Side-chain substitutions in a minibinder against the YeeJ Big-1 domain

A surface of β-strands and loops asks several things of a helical binder: to cover nonpolar side chains, replace the hydrogen bonds that polar groups make with water, and accommodate nearby charges. Here that surface belongs to the Big-1 domain of YeeJ, an inverse autotransporter adhesin from Escherichia coli O157:H7. Structures and outcomes alike are computed, so statements about binding describe predicted interface quality, untested by experiment.

Target sequence: ALTLSVPSGDITVTNTAPLHMTATLQDKNGNPLKDKEITFSVPNDVASRFSISNSGKGMTDSNGTAIASLTGTLAGTHMITARLANSNVSDTQPMTFV

Starting binder, 75 residues: QDFEADPSAWDKPYTDEQVARIARHLGMTPSEYRETIDVYKARRAAGTVSPAMRRFMRKVDRAIVEALEEEKRNQ

Here is the predicted structure of the unmutated complex.
């Protein structure tokens, strides 16, 4: 299973600091899966307003965790997706900019 | 608590116009809103609702109330 973690609070649209995200990948028994490529993305409609570190790619570490940073801002709530590369395994979470 | 304890609030079939009003109050497109609700339902069934999703669902509760009040004023 892949679990995306994003900041849970509202983000002020004037905030230009990078926002940190993590994705944790585990097998069905809860064991971390290292050395897997995770892609992070924002919806295509708003992609020009945001930038994700390393072109949206991160590799899982020995804890099964990949990291990414999001910059940019557009008011509203936008669904952020982490996906295991070449797979339907994903998770999606909302981030709200006010 | 409403979405975790009583799913009837978000299982109701809203019209396309109602969904558009709800999404507008949330700063989302209608399709983003519908996708978010589907994700929430799946995560609730699995017991894995994130803190970010819980916060957002409270905003959804408010947006539904506001959208329906707006609809009533325009009728």
């Amino acid at each position: 299973a892949l679990t995306l973690s994003v900041p849970s609070g509202d983000i002020t649209v004037t905030n230009t600091a990078p926002l940190h995200m993590t994705a944790t990948l585990q097998d069905k028994n809860g064991n971390p899966l290292k050395d897997k490529e995770i892609t992070f993305s924002v919806p295509n409609d708003v992609a020009s307003r945001f930038s994700i570190s390393n072109s949206g790619k991160g590799m899982t570490d020995s804890n099964g965790t990949a990291i990414a940073s999001l910059t940019g801002t557009l008011a509203g709530t936008h669904m952020i997706t982490a996906r295991l590369a070449n797979s339907n395994v994903s998770d999606t979470q909302p981030m709200t900019f006010v | 608590q409403d979405f975790e304890a009583d799913p009837s609030a978000w299982d109701k079939p809203y019209t396309d116009e109602q969904v558009a009003r709800i999404a507008r109050h949330l700063g989302m497109t209608p399709s983003e809103y519908r996708e978010t609700i589907d994700v929430y339902k799946a995560r609730r069934a699995a017991g894995t609702v994130s803190p970010a999703m819980r916060r957002f669902m409270r905003k959804v509760d408010r947006a539904i109330v506001e959208a329906l009040e707006e609809e009533k004023r325009n009728q």

Each design is compared with the parent sequence, the best one so far. The starting binder has no reliable placement on the target.

Design 1, Leu26→His/Gly27→Asn/Arg43→His, is expected to leave affinity equally poor. Neither it nor the parent settles into a credible pose, so these substitutions in helix 1, the following loop and helix 2 offer no contacts to compare. None is kept.

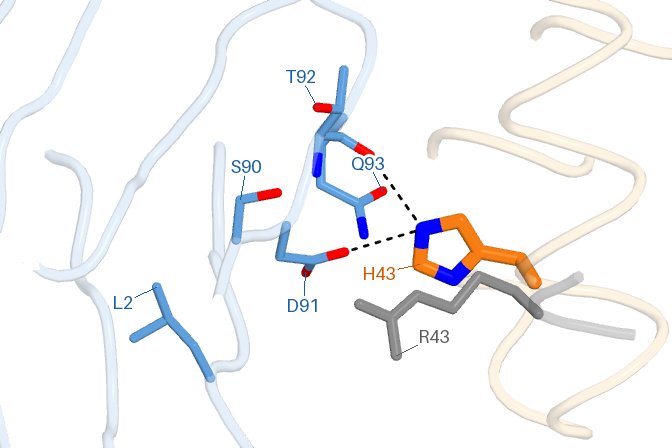
Arg43→His near target Asp91, Thr92 and Gln93, with the old side chain gray, the new one orange and target residues blue. The close-ups each come from a single predicted structure, whose polar contacts are dashed; the text counts only contacts that most of the models share.

Design 2, Arg43→Lys/Ala52→Gln/Arg55→Lys, is expected to enhance affinity. A defined pose appears, with Lys43 on binder helix 2 forming a salt bridge to target Asp91. On helix 3, Gln52 rests against target Ser8 and Pro94 and hydrogen-bonds to the Pro94 backbone, while Lys55 has no consistent partner. The charge pair and glutamine's longer reach plausibly help, though their effects cannot be separated. This becomes the parent sequence.

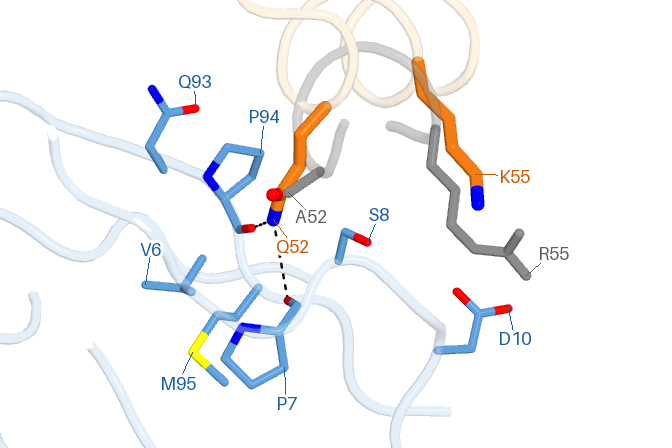
Ala52→Gln and Arg55→Lys beside target Ser8, Asp10 and Pro94.

Design 3, Gly27→Asn/Glu32→Lys/Lys43→Thr, leaves predicted affinity about the same. Glu32's contacts with target Pro43 and His78 disappear, as does the bridge to Asp91. The binder adopts another pose, where Lys32 hydrogen-bonds to the target backbone at Pro7 and Pro94 and Asn27 grazes the region around Val6. This arrangement may offset the losses, but the parent stays.

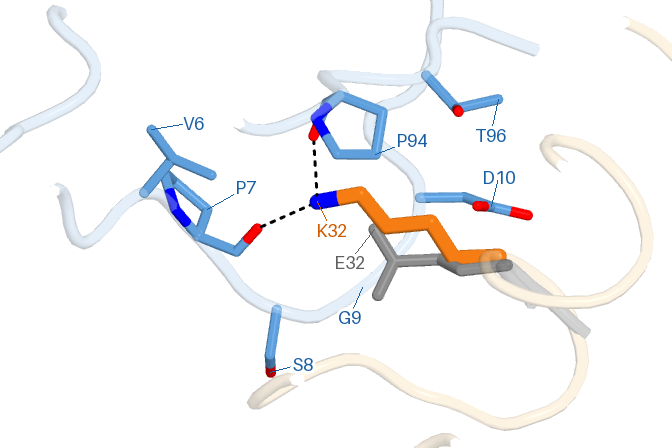
Glu32→Lys near target Pro7 and Pro94, with the old binder overlaid on the new pose.

Design 4, Glu32→Met/Thr36→Trp/Lys43→Gln, is expected to reduce affinity greatly and is dropped. No dependable pose remains. Methionine cannot reproduce Glu32's hydrogen bond to target His78, glutamine lacks the charge to pair with Asp91, and tryptophan may be too large where Thr36 meets target Met79. Any of these could contribute.

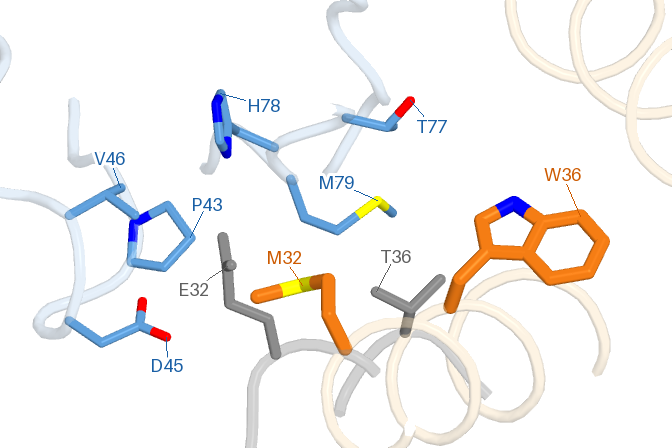
Glu32→Met and Thr36→Trp with target Pro43, His78 and Met79.

Design 5, Thr29→Arg/Lys55→Ala, reduces predicted affinity and is set aside. In the binder loop, Arg29 replaces threonine's hydrogen bond to target Asp45 with a salt bridge, while position 55 remains unengaged. However, binder Leu26 loses its backbone hydrogen bond to target Thr77, and Glu32 leaves Pro43 and His78 to approach the like-charged Asp45. The new charge pair seems not to repay this disruption.

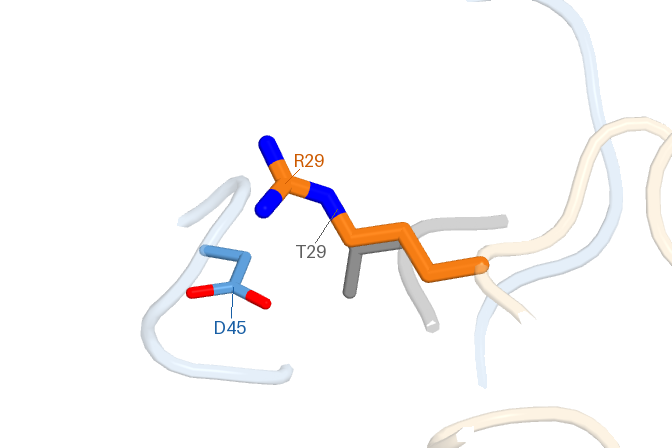
Thr29→Arg next to target Asp45.

For design 6, Ser31→His/Lys43→His, a large reduction in affinity is expected, so the parent stands. The binder can no longer be placed reliably. Ser31 only brushes target Asp45 in the parent, whereas Lys43 pairs with Asp91. Histidine, shorter and mostly neutral, is probably a poor substitute for that lysine, though the ring at 31 may also interfere.

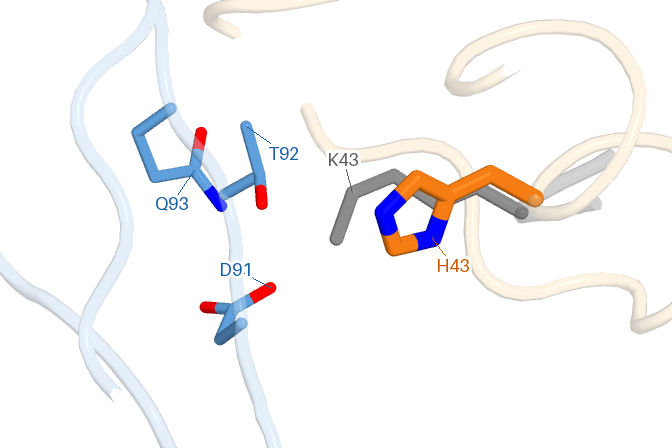
Lys43→His with target Asp91, Thr92 and Gln93.

Design 7, Met28→His/Gln52→Leu, is expected to reduce affinity and is not retained. Leu52 still meets target Pro94, but its side chain cannot hydrogen-bond. His28 exchanges methionine's packing against target Thr77 for a bond to its backbone, while binder Leu26 loses its own bond there. Binder Thr29 and Glu32 also lose packing, apparently outweighing new contacts from Ser31 and Lys43.

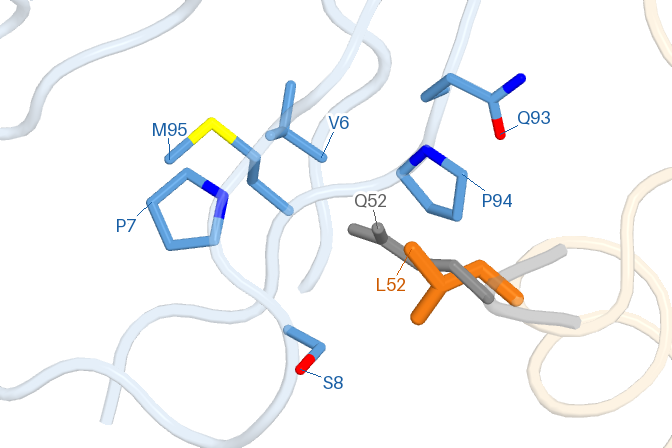
Gln52→Leu beside target Ser8 and Pro94.

Design 8, Asp6→Asn/Phe56→Leu, is expected to enhance affinity greatly and becomes the parent sequence. Leu56 covers target Thr77 and Pro94, as phenylalanine does. Binder Met53 now reaches Pro94, while Thr36 eases away from target Met79. Position 6 makes no lasting contact in either form. Helix 3 may seat differently, or removing a negative charge may help near an acidic site, but the contacts do not explain so large a gain.

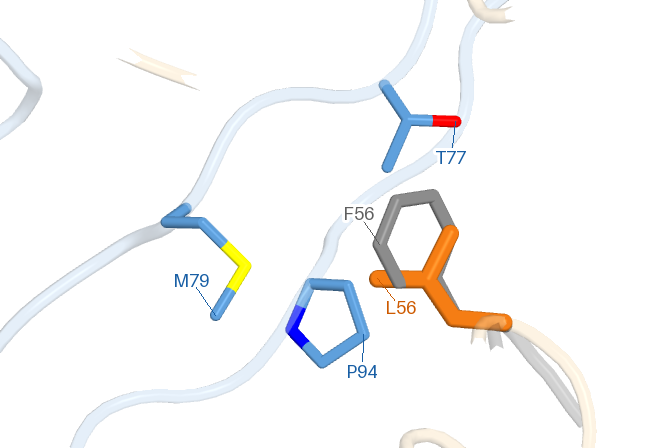
Phe56→Leu among target Thr77, Met79 and Pro94.

Design 9, Met53→Trp/Leu56→Phe, reduces expected affinity and is discarded. Trp53 keeps methionine's contacts with target Met79 and Pro94 and adds packing and a backbone hydrogen bond at Thr92. Binder Phe56 and Thr36 also reach Met79, but Val39 loses it. The two rings may crowd this patch, and the added contacts do not yield a better predicted interface.

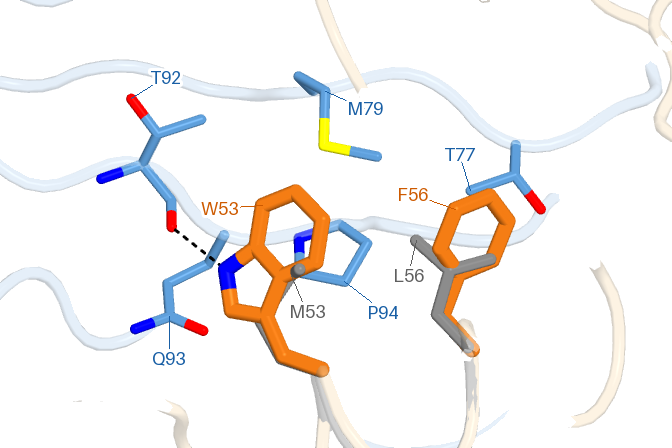
Met53→Trp and Leu56→Phe with target Thr77, Met79, Thr92 and Pro94.

With design 10, Gln52→Glu/Met53→Trp, little change in affinity is expected. Trp53 again bonds to the target backbone at Thr92, but Glu52 only skims Ser8 and Pro94. Binder Val39 leaves target Met79, and Ser50 loses its hydrogen bond to target Gln93. Gains and losses appear to cancel, and the parent is kept.

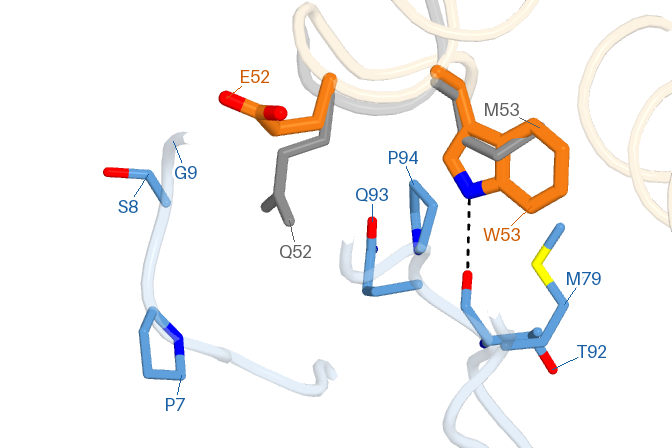
Gln52→Glu and Met53→Trp near target Ser8, Met79, Thr92 and Pro94.

Design 11, Glu32→Gln/Met53→Phe, is expected to reduce affinity sharply and goes no further. It has no convincing pose. In the parent, Glu32 lies against target Pro43 and hydrogen-bonds to His78, and Met53 covers Met79 and Pro94. A neutral amide may partner the histidine less well, or a rigid ring may fit less well than methionine.

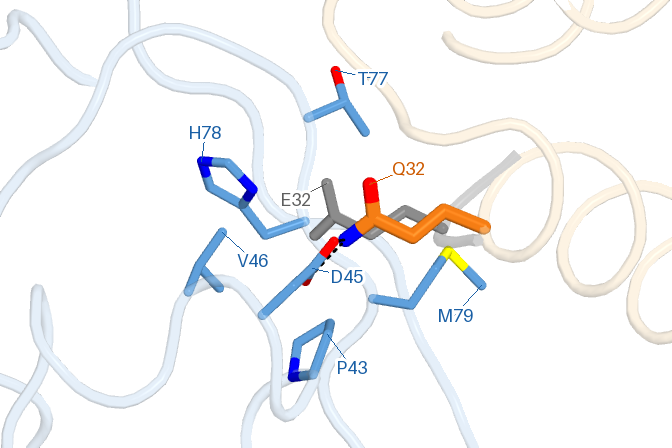
Glu32→Gln near target Pro43, Asp45 and His78.

Design 12, Ala9→Val/Glu35→Phe/Gln52→Arg, leaves modelled affinity essentially unchanged. Phe35 lies against target Met79 and Thr92, which glutamate scarcely reaches. Arg52 gives up packing with target Ser8 but hydrogen-bonds to the Pro7 and Pro94 backbone, and Val9 stays unengaged. The contacts do not show why these additions bring no benefit. The parent remains.

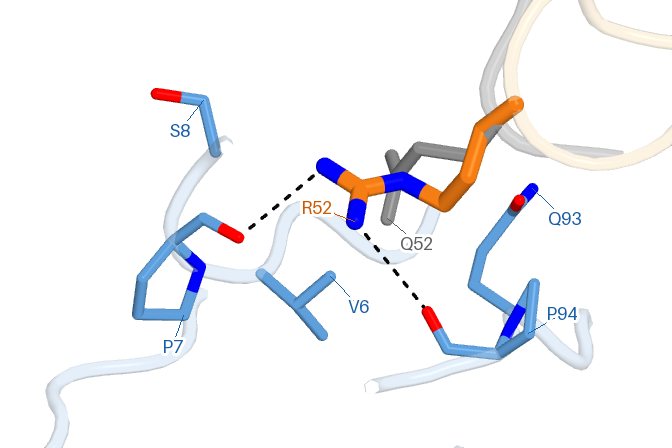
Gln52→Arg beside target Pro7, Ser8 and Pro94.

Design 13, Thr36→Ala/Leu56→Phe, is expected to enhance affinity, and both substitutions are carried forward. Ala36 sits against target Met79, which the parent's threonine only grazes. Phe56 keeps the contacts with target Thr77 and Pro94, binder Lys55 gains a salt bridge to target Asp10, and Met53 releases Pro94. Small, helix-favoring alanine may allow a closer approach that suits phenylalanine, although neither substitution is tested alone.

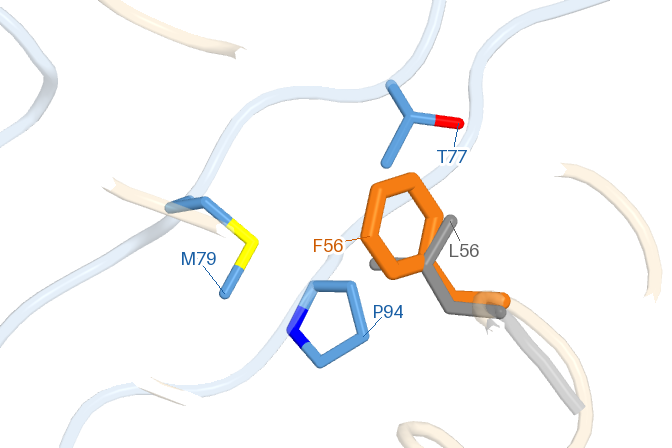
Leu56→Phe among target Thr77, Met79 and Pro94.

Design 14, Gln52→Arg/Met53→Trp/Glu69→Ala, is predicted to hold affinity about level and is not adopted. Arg52 adds hydrogen bonds to the target backbone at Pro7 and Pro94, Trp53 does so at Thr92, and position 69 remains uninvolved. In exchange, binder Lys43 loses its bond to Thr92, Val39 leaves Met79 and Ser50 leaves Gln93. The larger side chains seem merely to trade old contacts for new.

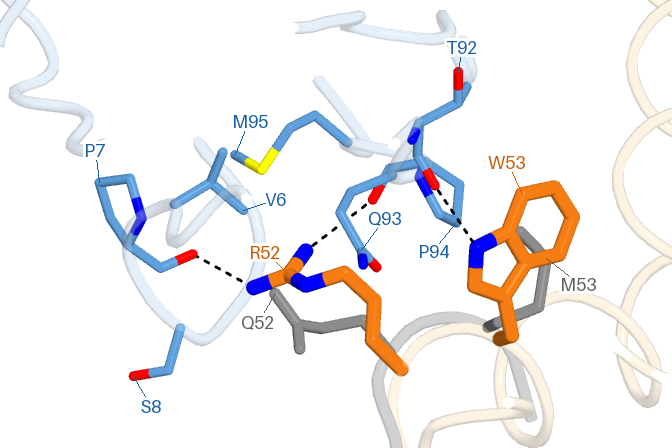
Gln52→Arg and Met53→Trp with target Pro7, Thr92, Gln93 and Pro94.

Design 15, Ser31→His/Lys43→Thr, is expected to reduce affinity, leaving the parent in place. His31 makes fuller contact with target Asp45 than serine does, but Thr43 loses both the Asp91 salt bridge and the Thr92 backbone bond. Binder Val39 and Gln52 lose some packing, and Lys59 replaces Lys55 at target Asp10. Losing Lys43 is a likely cost, without the alternative pose that accompanies Thr43 in design 3.

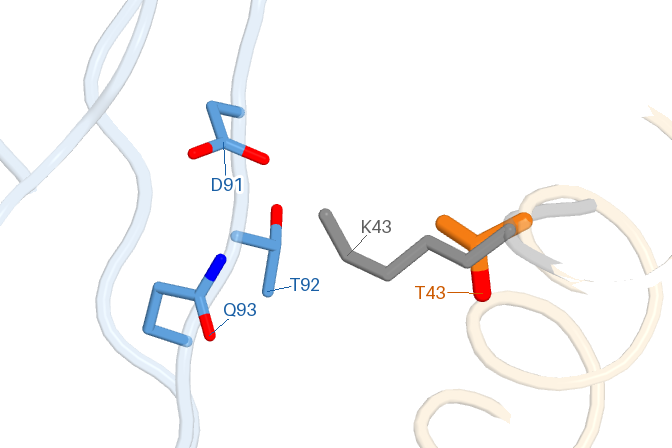
Lys43→Thr near target Asp91 and Thr92.

Design 16, Pro13→Lys/Lys43→Arg, greatly reduces predicted affinity and is not kept. Arg43 preserves the salt bridge to target Asp91 but loses the Thr92 backbone bond. Binder Thr29 and Val39 lose packing with target Asp45 and Met79, and Lys59 again takes over Asp10. Arginine's broad tip may fit less well than lysine's amine. Position 13 has no stable target contact, but removing its proline could also loosen the binder loop.

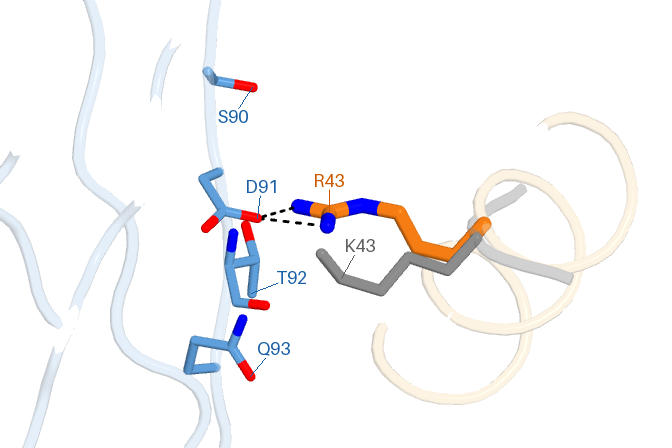
Lys43→Arg near target Ser90, Asp91, Thr92 and Gln93.

Design 13 is the best overall, differing from the start by Asp6→Asn/Thr36→Ala/Arg43→Lys/Ala52→Gln/Arg55→Lys. Together these are expected to enhance affinity greatly, though the interface is predicted with only moderate confidence.

Final sequence: QDFEANPSAWDKPYTDEQVARIARHLGMTPSEYREAIDVYKAKRAAGTVSPQMRKFMRKVDRAIVEALEEEKRNQ

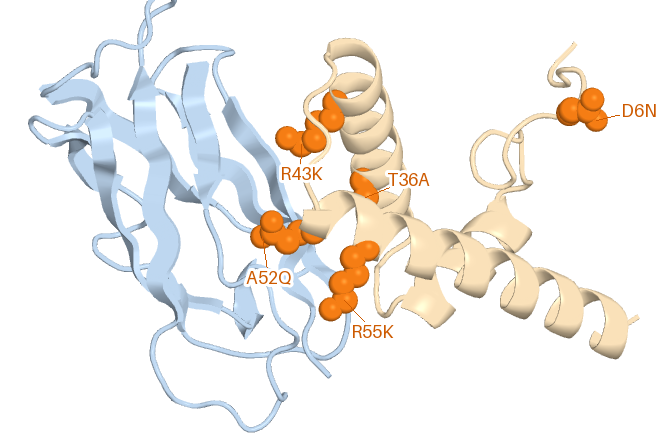
The final complex, with the target pale blue, the binder pale orange and side chains that differ from the start as orange spheres.

The predictions favor a binder that covers target Thr77, Met79 and Pro94 with nonpolar side chains and surrounds them with well-placed polar contacts. Binder Ala36, Val39 and Met53 gather around Met79, Met28 meets Thr77, and position 56 spans Thr77 and Pro94, with leucine or phenylalanine depending on its neighbors.

Among polar positions, the clearest preference is for binder Lys43, which reaches both target Asp91 and the Thr92 backbone. The favored pose also pairs binder Glu32 with target His78, Thr29 with Asp45, Ser50 with Gln93, Lys55 with Asp10, and the Leu26 backbone with that of Thr77. Position 52 accepts long polar side chains beside target Pro94.

Because substitutions always come in groups, the cautions are inferences. The predictions disfavor replacing Lys43 or Glu32, even conservatively, disturbing the loop at 28 and 29, and placing bulk at 36. Larger side chains at 35, 52 and 53 add contacts without improving predicted affinity in the combinations tried.